# Designing a minibinder against a ribonuclease P protein

The protein component of ribonuclease P from the Patescibacteria group poses a mixed chemical problem. Arginines and lysines crowd a site that also holds a β-strand edge and nonpolar patches, so a binder must accommodate positive charge, backbone hydrogen bonding and hydrophobic packing together.

Target sequence: MLPRHHRLPLRFFRHQLQKSGRSISTLDLTLYYGSRESPESPSRLAIIISKKLIPSAVKRNLFRRQLQHHLHSLLPTIPVGYDFLILPKPSSLHLNFDQQRESLEKLFSKINTD

Starting binder, 90 residues: MIKSITPEELIEKAKEAAKKAGVKNAKITVEKNPVDKNGNPYFVMSVQVGDDDDENAVQIMFIAKLTPEEGEEEVAKLFAKDLKELLELQ

Computed backbone of the complex, before any changes:
């Protein structure tokens, strides 16, 4: 029987990126990212929104879906072979839908894959 | 050799991996044919464990580059392997 049925993906991401990742911080968002062992590996992308930031699970999941929607429009610019973790900051809660997209575009424009 | 795989087949392989890892209610979507800036297709698998109102819901997007024939089956193997490893305890 599994000890826990769904928390491992978030612990996995935090653990990997704490060890060897890079970070980019803007007013609204922090991005942690790091290369995987193989450049052919899929990229994996998670968004972690703390209960302290958004206490309501419904609102938290809605906000996550909004950010993921914008990430889909950015897929052509996202490299493969990386892990990404996005952590929203309190100021991101005041962004409208278009401002959310612009904030993510700015964040990913700063990635260094050298 | 390795055959092309449809998005539906990729979804089924990912569901099998989730089931083997003991995840009962994963929502899995696969998008074939978004295109990167060089015209190369991408596969995107989105996996959500937990419903939209679940306070412990987890979602991860897996993004893989596609090469023509052999890339699709290899992408399916990579997604299934990554998902299984991610969902299992070490």
């Amino acid at each position: 029987m599994l000890p826990r049925h769904h928390r491992l993906p978030l612990r996995f991401f935090r653990h990997q990126l704490q060890k060897s990742g890079r970070s980019i911080s803007t007013l609204d968002l922090t991005l942690y990212y790091g290369s995987r062992e193989s450049p052919e590996s899929p990229s994996r992308l998670a968004i972690i929104i703390s209960k302290k930031l958004i206490p309501s699970a419904v609102k938290r999941n809605l906000f996550r879906r909004q950010l993921q929607h914008h990430l889909h429009s950015l897929l052509p610019t996202i490299p493969v072979g990386y892990d990404f973790l996005i952590l929203p900051k309190p100021s991101s809660l005041h962004l409208n839908f278009d401002q959310q997209r612009e904030s993510l575009e700015k964040l990913f424009s700063k990635i260094n894959t050298d | 050799m390795i055959k092309s795989i449809t998005p539906e087949e990729l979804i089924e392989k990912a569901k099998e991996a989730a089931k083997k890892a003991g995840v009962k209610n994963a929502k899995i979507t696969v998008e074939k044919n978004p295109v990167d800036k060089n015209g190369n297709p991408y596969f995107v698998m989105s996996v959500q464990v937990g419903d939209d109102d679940d306070e412990n819901a987890v979602q991860i997007m897996f993004i893989a580059k596609l090469t023509p024939e052999e890339g699709e089956e290899e992408v399916a193997k990579l997604f299934a392997k990554d998902l299984k490893e991610l969902l299992e305890l070490q």

At the start, the binder's third strand pairs with the target, the backbones of Met61 and Ile63 hydrogen bonding to target Leu45 and Ser43. Binder Ala64, Leu78 and Phe79 gather around target Pro42, while binder Asp52, Glu55 and Asp82 form salt bridges to target Arg65, Lys51 and Arg36, respectively.

All structures and outcomes here are computed rather than measured, with changes in binding reflecting how a predictive model judges each variant's interface.

## Round 1: Ala64 to Ile, Leu87 to Val

Ala64, on the binder's third strand, rests against target Pro42, and Leu87, on its second helix, grazes target Pro9. Mutating both ranks far worse than the start. No reliable pose emerges. Isoleucine may be too bulky beside the proline, but its effect cannot be separated from the valine's.

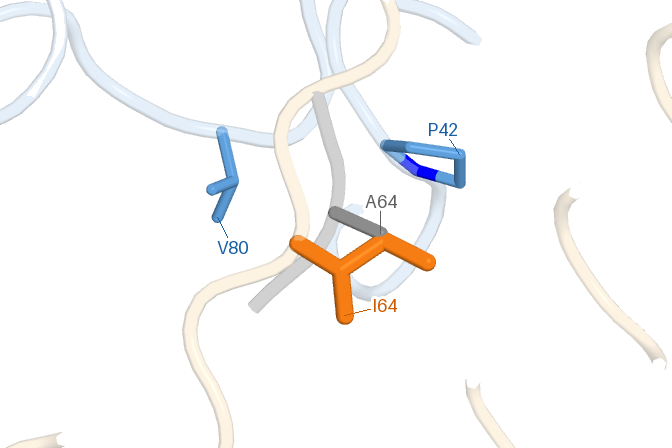
Ala64 to Ile near target Pro42 and Val80, with the old side chain gray, the new one orange and target residues blue. These views use one predicted model apiece and draw its polar contacts as dashes; only those that persist from model to model count as bonds in the text.

## Round 2: Ala21 to Met, Asp54 to Val

Ala21, in the binder's first helix, has no steady partner, while loop residue Asp54 brushes target Ala57 and Asn61. Predicted binding is reduced. Neither replacement engages the target, and the binder shifts, costing its Asp52 the bonds to target Asn61 and Arg65. Valine may suit this polar loop poorly.

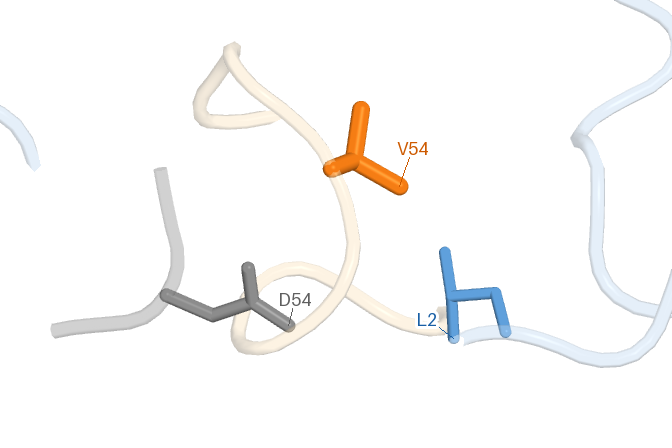
Asp54 to Val near target Leu2, with the old binder laid onto the new pose.

## Round 3: Leu78 to Phe, Asp82 to Asn

On the binder's second helix, Leu78 touches target Pro42 and Asp82 pairs with target Arg36. These mutations are predicted to be very harmful. In a shifted pose, Phe78 meets target Ser41 and Pro42, while Asn82 touches that proline and hydrogen bonds to Arg36. Losing this salt bridge, along with those to target Arg65 and Lys51, plausibly outweighs the added packing.

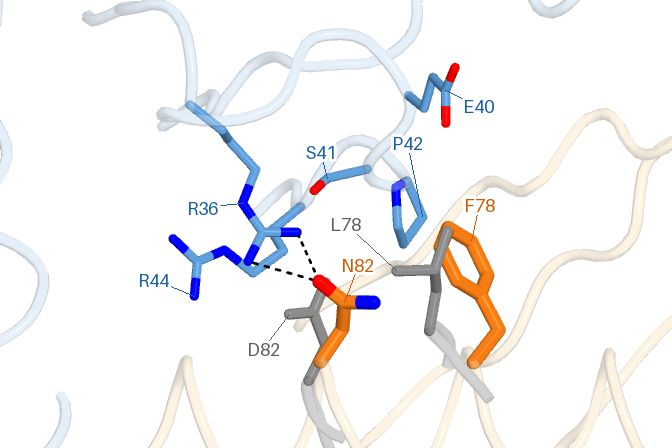
Asp82 to Asn and Leu78 to Phe among target Arg36, Ser41, Pro42 and Arg44.

## Round 4: Phe62 to Ala, Leu87 to Val

Phe62, on the binder's third strand, lies against target Arg44, and Leu87 just reaches target Pro9. The variant ranks far worse and cannot be placed confidently. Removing an aromatic face from the arginine could be responsible, although Val87 is shared with round 1 and is also suspect.

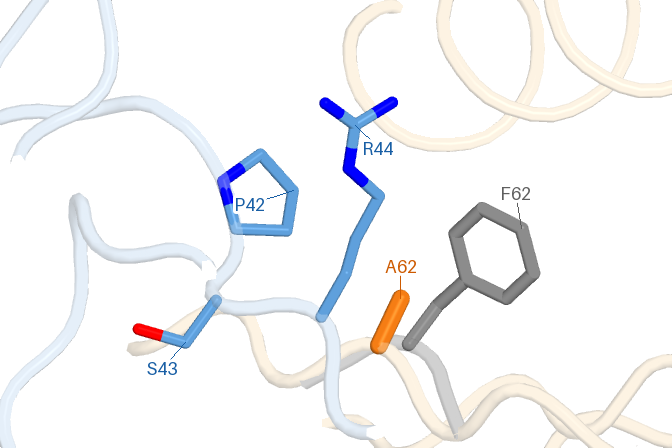
Phe62 to Ala beside target Pro42, Ser43 and Arg44.

## Round 5: Asp54 to Glu, Asn56 to Asp

Both binder loop residues make only glancing contacts, Asp54 with target Ala57 and Asn61, and Asn56 with target Arg7 and Lys51. The pair is expected to hurt. Neither new carboxylate finds a steady partner, suggesting that extra negative charge is not enough, even against a basic surface.

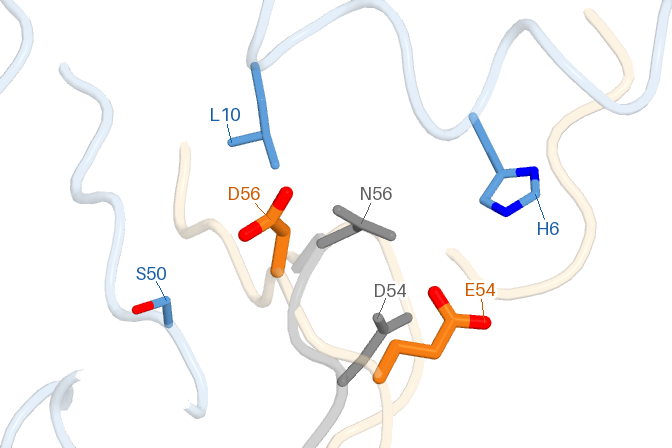
Asn56 to Asp and Asp54 to Glu near target His6, Leu10 and Ser50, with the old binder overlaid on the new pose.

## Round 6: Tyr42 to Trp, Leu78 to Ile

Tyr42, on the binder's second strand, skims target Leu75 and Ile78, while binder Leu78 sits against target Pro42. Predicted binding is greatly reduced, with no dependable pose to inspect. The larger ring may fit badly, or β-branched isoleucine may disturb the helix.

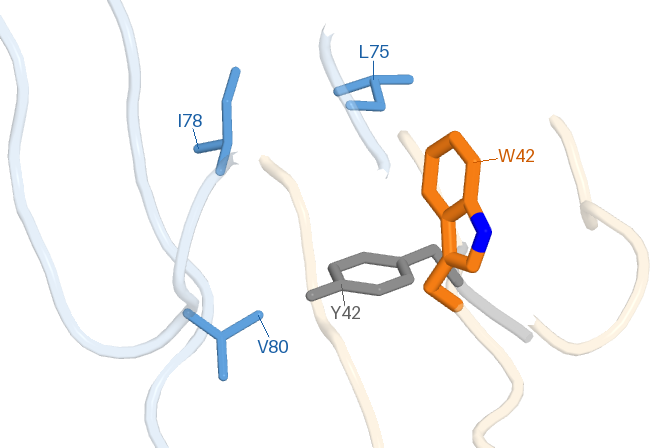
Tyr42 to Trp near target Leu75, Ile78 and Val80, with the variant laid onto the earlier pose.

## Round 7: Gln59 to Ser, Leu89 to Glu

Gln59, on the binder's third strand, leans on target Arg64 and hydrogen bonds to target Gln68. Leu89, in the binder's tail, grazes target Leu8. Predicted binding is improved, and both mutations are carried forward.

Ser59 keeps both of glutamine's partners, and Glu89 settles against target Phe12. Serine may make the same hydrogen bond with less flexibility to give up, though the new tail contact could matter as much.

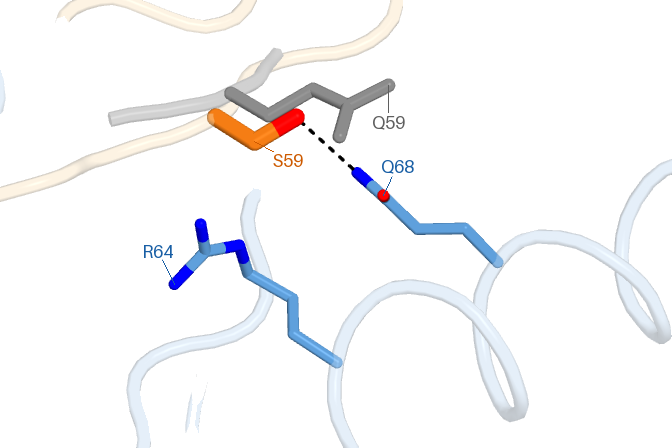
Gln59 to Ser beside target Arg64 and Gln68.

## Round 8: Asn56 to Glu, Leu86 to Phe

In the best design so far, Asn56 brushes target His6, Leu8 and Lys51, and Leu86, on the second helix, contacts target Phe13. The mutations leave predicted binding about unchanged and are not kept. Glu56 only grazes target His5, while Phe86 meets target Leu10, apparently trading one hydrophobic contact for another.

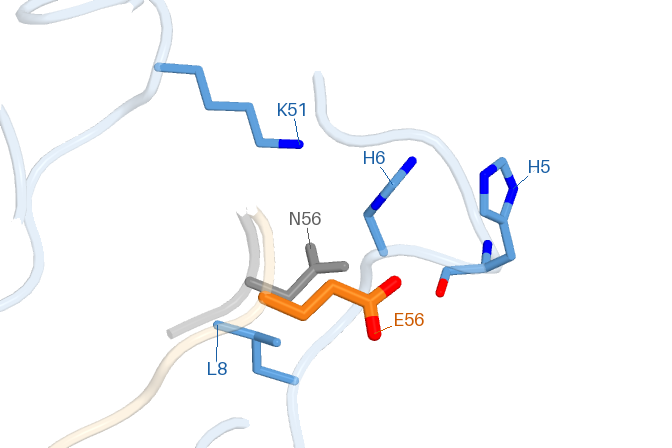
Asn56 to Glu among target His5, His6, Leu8 and Lys51.

## Round 9: Ser46 to Asp, Ala57 to Met

Ser46, on the binder's second strand, lightly touches target His72, as loop residue Ala57 does target Asn61 and Arg64. This combination ranks worse. Asp46 hydrogen bonds to the histidine and Met57 lies along both of alanine's neighbors, but binder Asp54 and Val58 lose contacts with target Asn61 and Pro9. Those losses may outweigh the local gains.

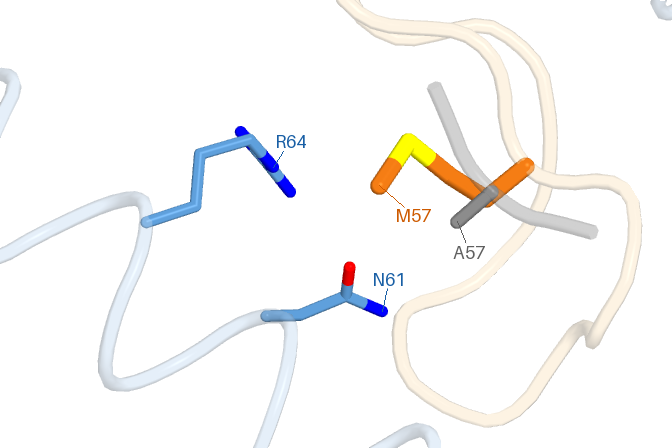
Ala57 to Met beside target Asn61 and Arg64.

## Round 10: Asp54 to Gln, Met61 to Phe

Binder Asp54 has a backbone hydrogen bond with target Asn61. Binder Met61 pairs with target Leu45 and fits against target Gln68, Leu71 and His72. The changes are predicted to be harmful.

Phe61 keeps those contacts and adds packing with target Leu45 and Leu75, while the backbone bond at Gln54 moves to target Arg60. The pose shifts and other contacts break, perhaps because a rigid ring adapts to the target helix less readily than methionine.

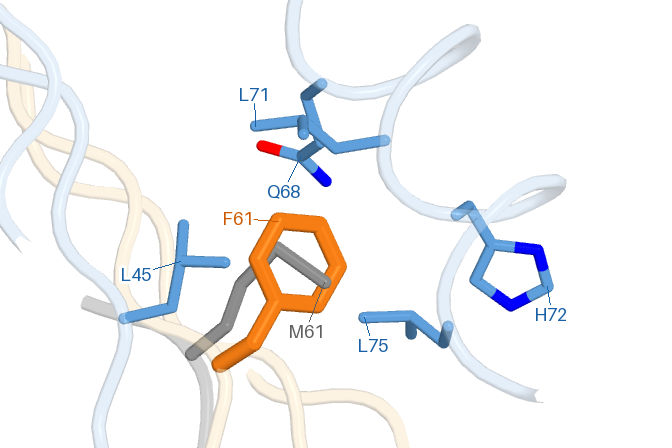
Met61 to Phe among target Leu45, Gln68, Leu71, His72 and Leu75.

## Round 11: Ile60 to Gln, Phe62 to Glu

Both residues, on the binder's third strand, press against target Arg44, and Ile60 also reaches target Leu10. Predicted binding falls sharply, and the pose becomes uncertain. Although glutamate could in principle pair with the arginine, this stretch probably needs nonpolar side chains, for the interface or for the binder's own fold.

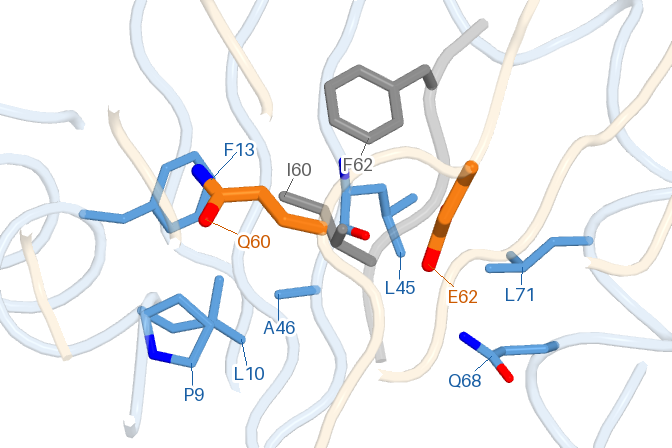
Ile60 to Gln and Phe62 to Glu near target Leu10, Phe13 and Leu45, with the variant laid onto the earlier pose.

## Round 12: Asp52 to Lys, Ser59 to Leu

Binder loop residue Asp52 bonds with target Asn61 and Arg65, while Ser59 contacts target Arg64 and Gln68. Together the mutations are predicted to be harmless, but they bring no gain and are dropped.

Lys52 has no steady partner. Leu59 packs against target Ile47, Arg64 and Gln68 and adds a backbone hydrogen bond with Ile47. Longer strand pairing may compensate for the lost salt bridge.

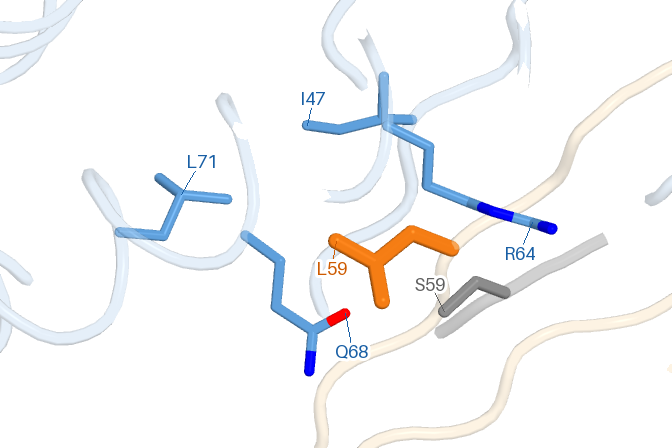
Ser59 to Leu among target Ile47, Arg64, Gln68 and Leu71.

## Round 13: Leu86 to Gln, Leu87 to Tyr

On the binder's second helix, Leu86 rests on target Phe13 and Leu87 skims target Pro9. The variant ranks far worse than the best design so far. Neither replacement holds a contact, and the binder moves. More polar side chains likely weaken a hydrophobic anchor here.

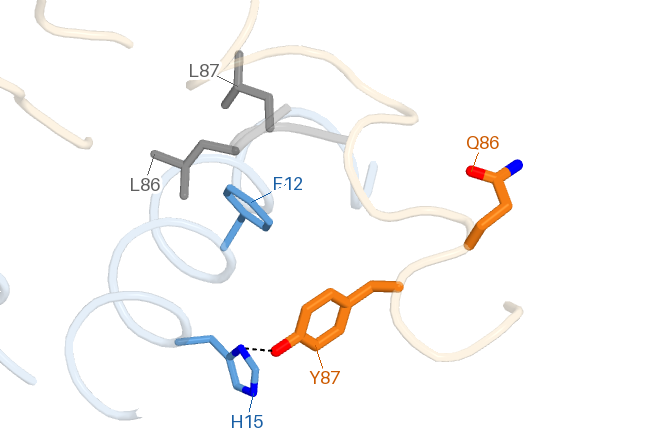
Leu86 to Gln and Leu87 to Tyr near target Phe12 and His15, with the old binder laid onto the new pose.

## Round 14: Leu87 to Ala, Gln90 to Asp

Both binder residues meet target Pro9, Leu87 faintly and terminal Gln90 more fully. The pair is expected to hurt badly. Ala87 grazes target Leu8, Asp90 makes no lasting contact, and binder Leu86 loses target Phe13. Leu87 may help position the helix despite hardly touching the target itself.

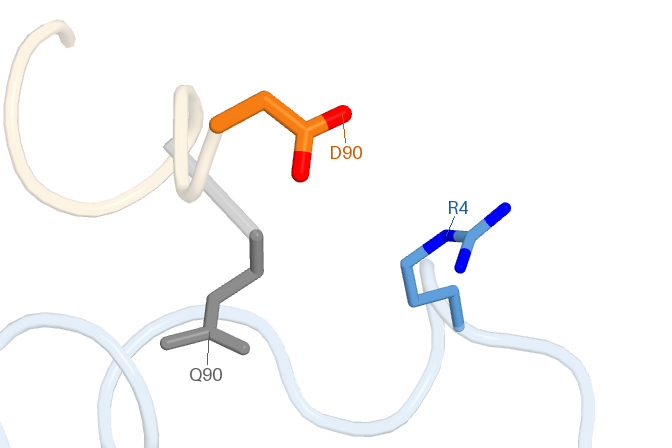
Gln90 to Asp near target Arg4, with the old binder overlaid on the new pose.

## Round 15: Ala57 to Met, Leu86 to Phe

Binder Ala57 just reaches target Asn61 and Arg64, and Leu86 lies against target Phe13. The combination is predicted to be helpful and becomes the best design so far.

Met57 rests against target Asn61, Phe86 retains Phe13, and binder Ala21 and Gln48 gain hydrogen bonds to target Arg4 and Arg65. The larger side chains may fill the interface better. Each brings no gain with a different partner in rounds 8 and 9, so neither earns the credit alone.

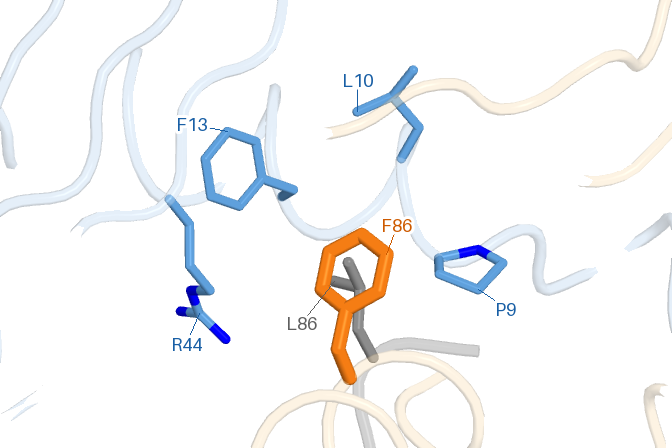
Leu86 to Phe among target Pro9, Leu10, Phe13 and Arg44.

## Round 16: Asn56 to Glu, Ile60 to Val

Binder Asn56 now has no steady partner, while Ile60 touches target Arg44. Predicted binding is reduced. Glu56 forms a salt bridge to target Arg14 and contacts target Ile48 and Ser50, and Val60 meets target Ala46. The shifted pose gives up salt bridges to target Arg65 and Lys51, probably a poor exchange.

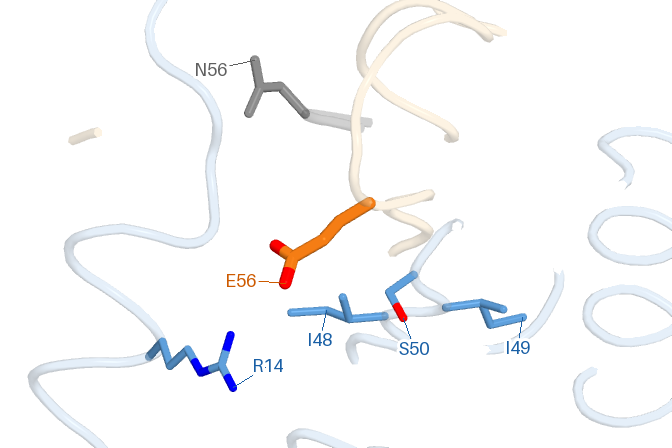
Asn56 to Glu near target Arg14, Ile48 and Ser50, with the old binder laid onto the new pose.

## Round 17: Ser46 to Asp, Asn56 to Glu

Neither binder residue steadily touches the target in the best design so far. With both made acidic, the variant ranks worse. Asp46 hydrogen bonds to target His72 and Glu56 pairs with target Arg14, but the pose shifts and binder Gln48 and Asp52 lose their bonds to target Arg65. New polar contacts again seem to compete with existing ones.

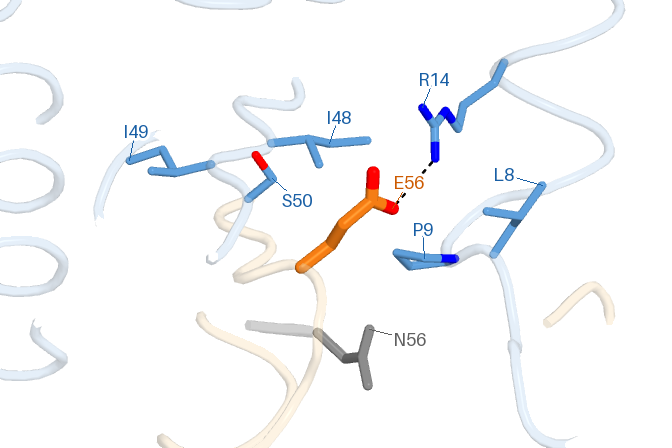
Asn56 to Glu near target Pro9, Arg14, Ile48 and Ser50, with the old binder overlaid on the new pose.

## Round 18: Leu78 to Phe, Gln90 to Tyr

Binder Leu78 sits on target Pro42, and Gln90 brushes target Arg7 and Phe12. These mutations are expected to hurt. Phe78 contacts target Glu40 and Pro42, Tyr90 finds no partner, and the hydrogen bonds gained in round 15 disappear. Together with rounds 3 and 6, this suggests that leucine's shape suits position 78.

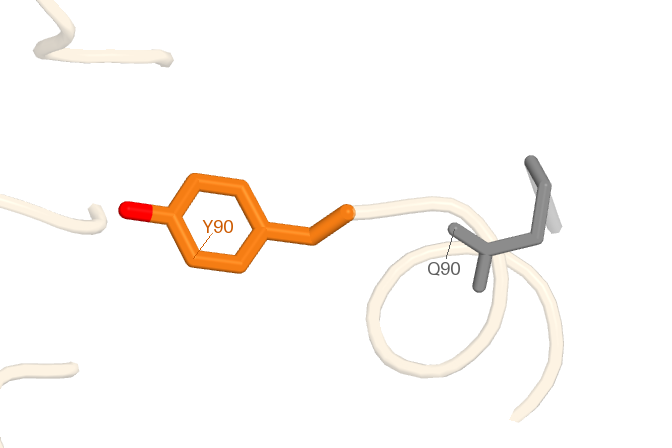
Gln90 to Tyr, with the old binder laid onto the new pose and no target residue close enough to draw.

## Round 19: Gln48 to Asp, Lys65 to Ile

Gln48, on the binder's second strand, hydrogen bonds to target Arg65, while Lys65, on the third, lies against target Val80. Predicted binding is greatly reduced. Asp48 forms a salt bridge with target Arg64, Ile65 has no steady contact, and binder Glu31 and Asn33 lose contacts with target His72 and Leu75. The binder seems to shift toward one end of the site at the other's expense.

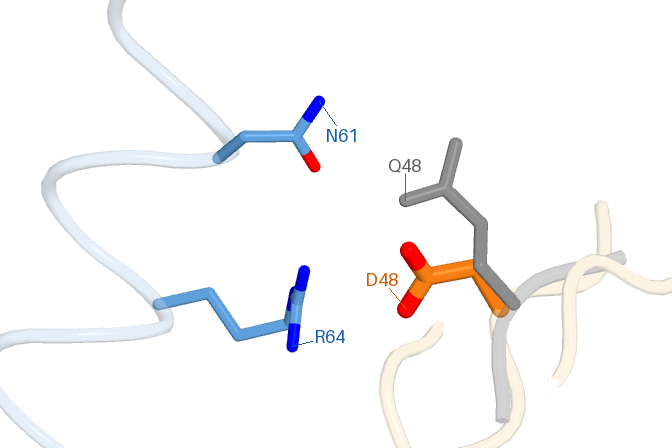
Gln48 to Asp near target Asn61 and Arg64, with the old binder laid onto the new pose.

## The best design and what the target wants

The best design overall comes from round 15 and ranks far better than the start. It carries Ala57 to Met, Gln59 to Ser, Leu86 to Phe and Leu89 to Glu, and its interface is predicted with confidence.

Final sequence: MIKSITPEELIEKAKEAAKKAGVKNAKITVEKNPVDKNGNPYFVMSVQVGDDDDENMVSIMFIAKLTPEEGEEEVAKLFAKDLKEFLEEQ

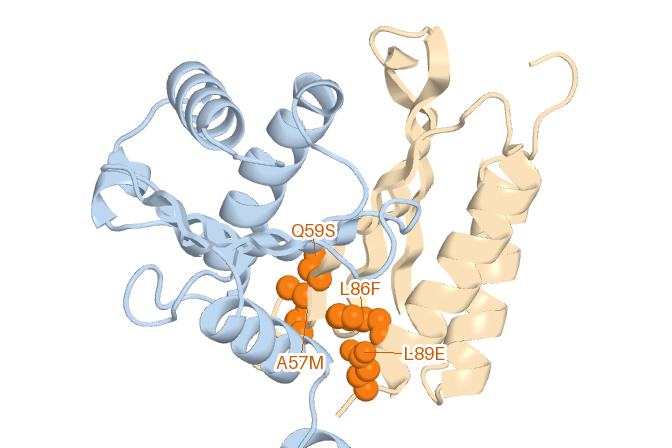
The final complex, with the target pale blue, the binder pale orange and side chains that differ from the start as orange spheres.

The predictions favor a binder whose third strand pairs, through positions 61 and 63, with target Leu45 and Ser43. Because mutations always come in pairs here, individual side-chain preferences are inferences. The strand appears to need nonpolar Ile60 and Phe62 against target Arg44, with flexible Met61 against the target helix. Serine at position 59 suffices to hydrogen bond with target Gln68, though leucine also appears tolerated.

Around the strand, the predictions favor small Ala64 and aliphatic Leu78 beside target Pro42, and a large hydrophobic residue at binder position 86 for target Phe13. Binder Met57 and Glu89 add packing against target Asn61 and Phe12. Acidic side chains at binder positions 52, 55 and 82 meet the target's positive charges, while neutral Gln48 hydrogen bonds to target Arg65.

The predictions argue against polar replacements at binder positions 60, 62 and 86, added bulk around target Pro42, and changes to binder Asp54 or Leu87, whose variants all rank lower. They also discourage adding acids simply because the target is basic, since a new salt bridge often comes with a shifted pose and the loss of established contacts.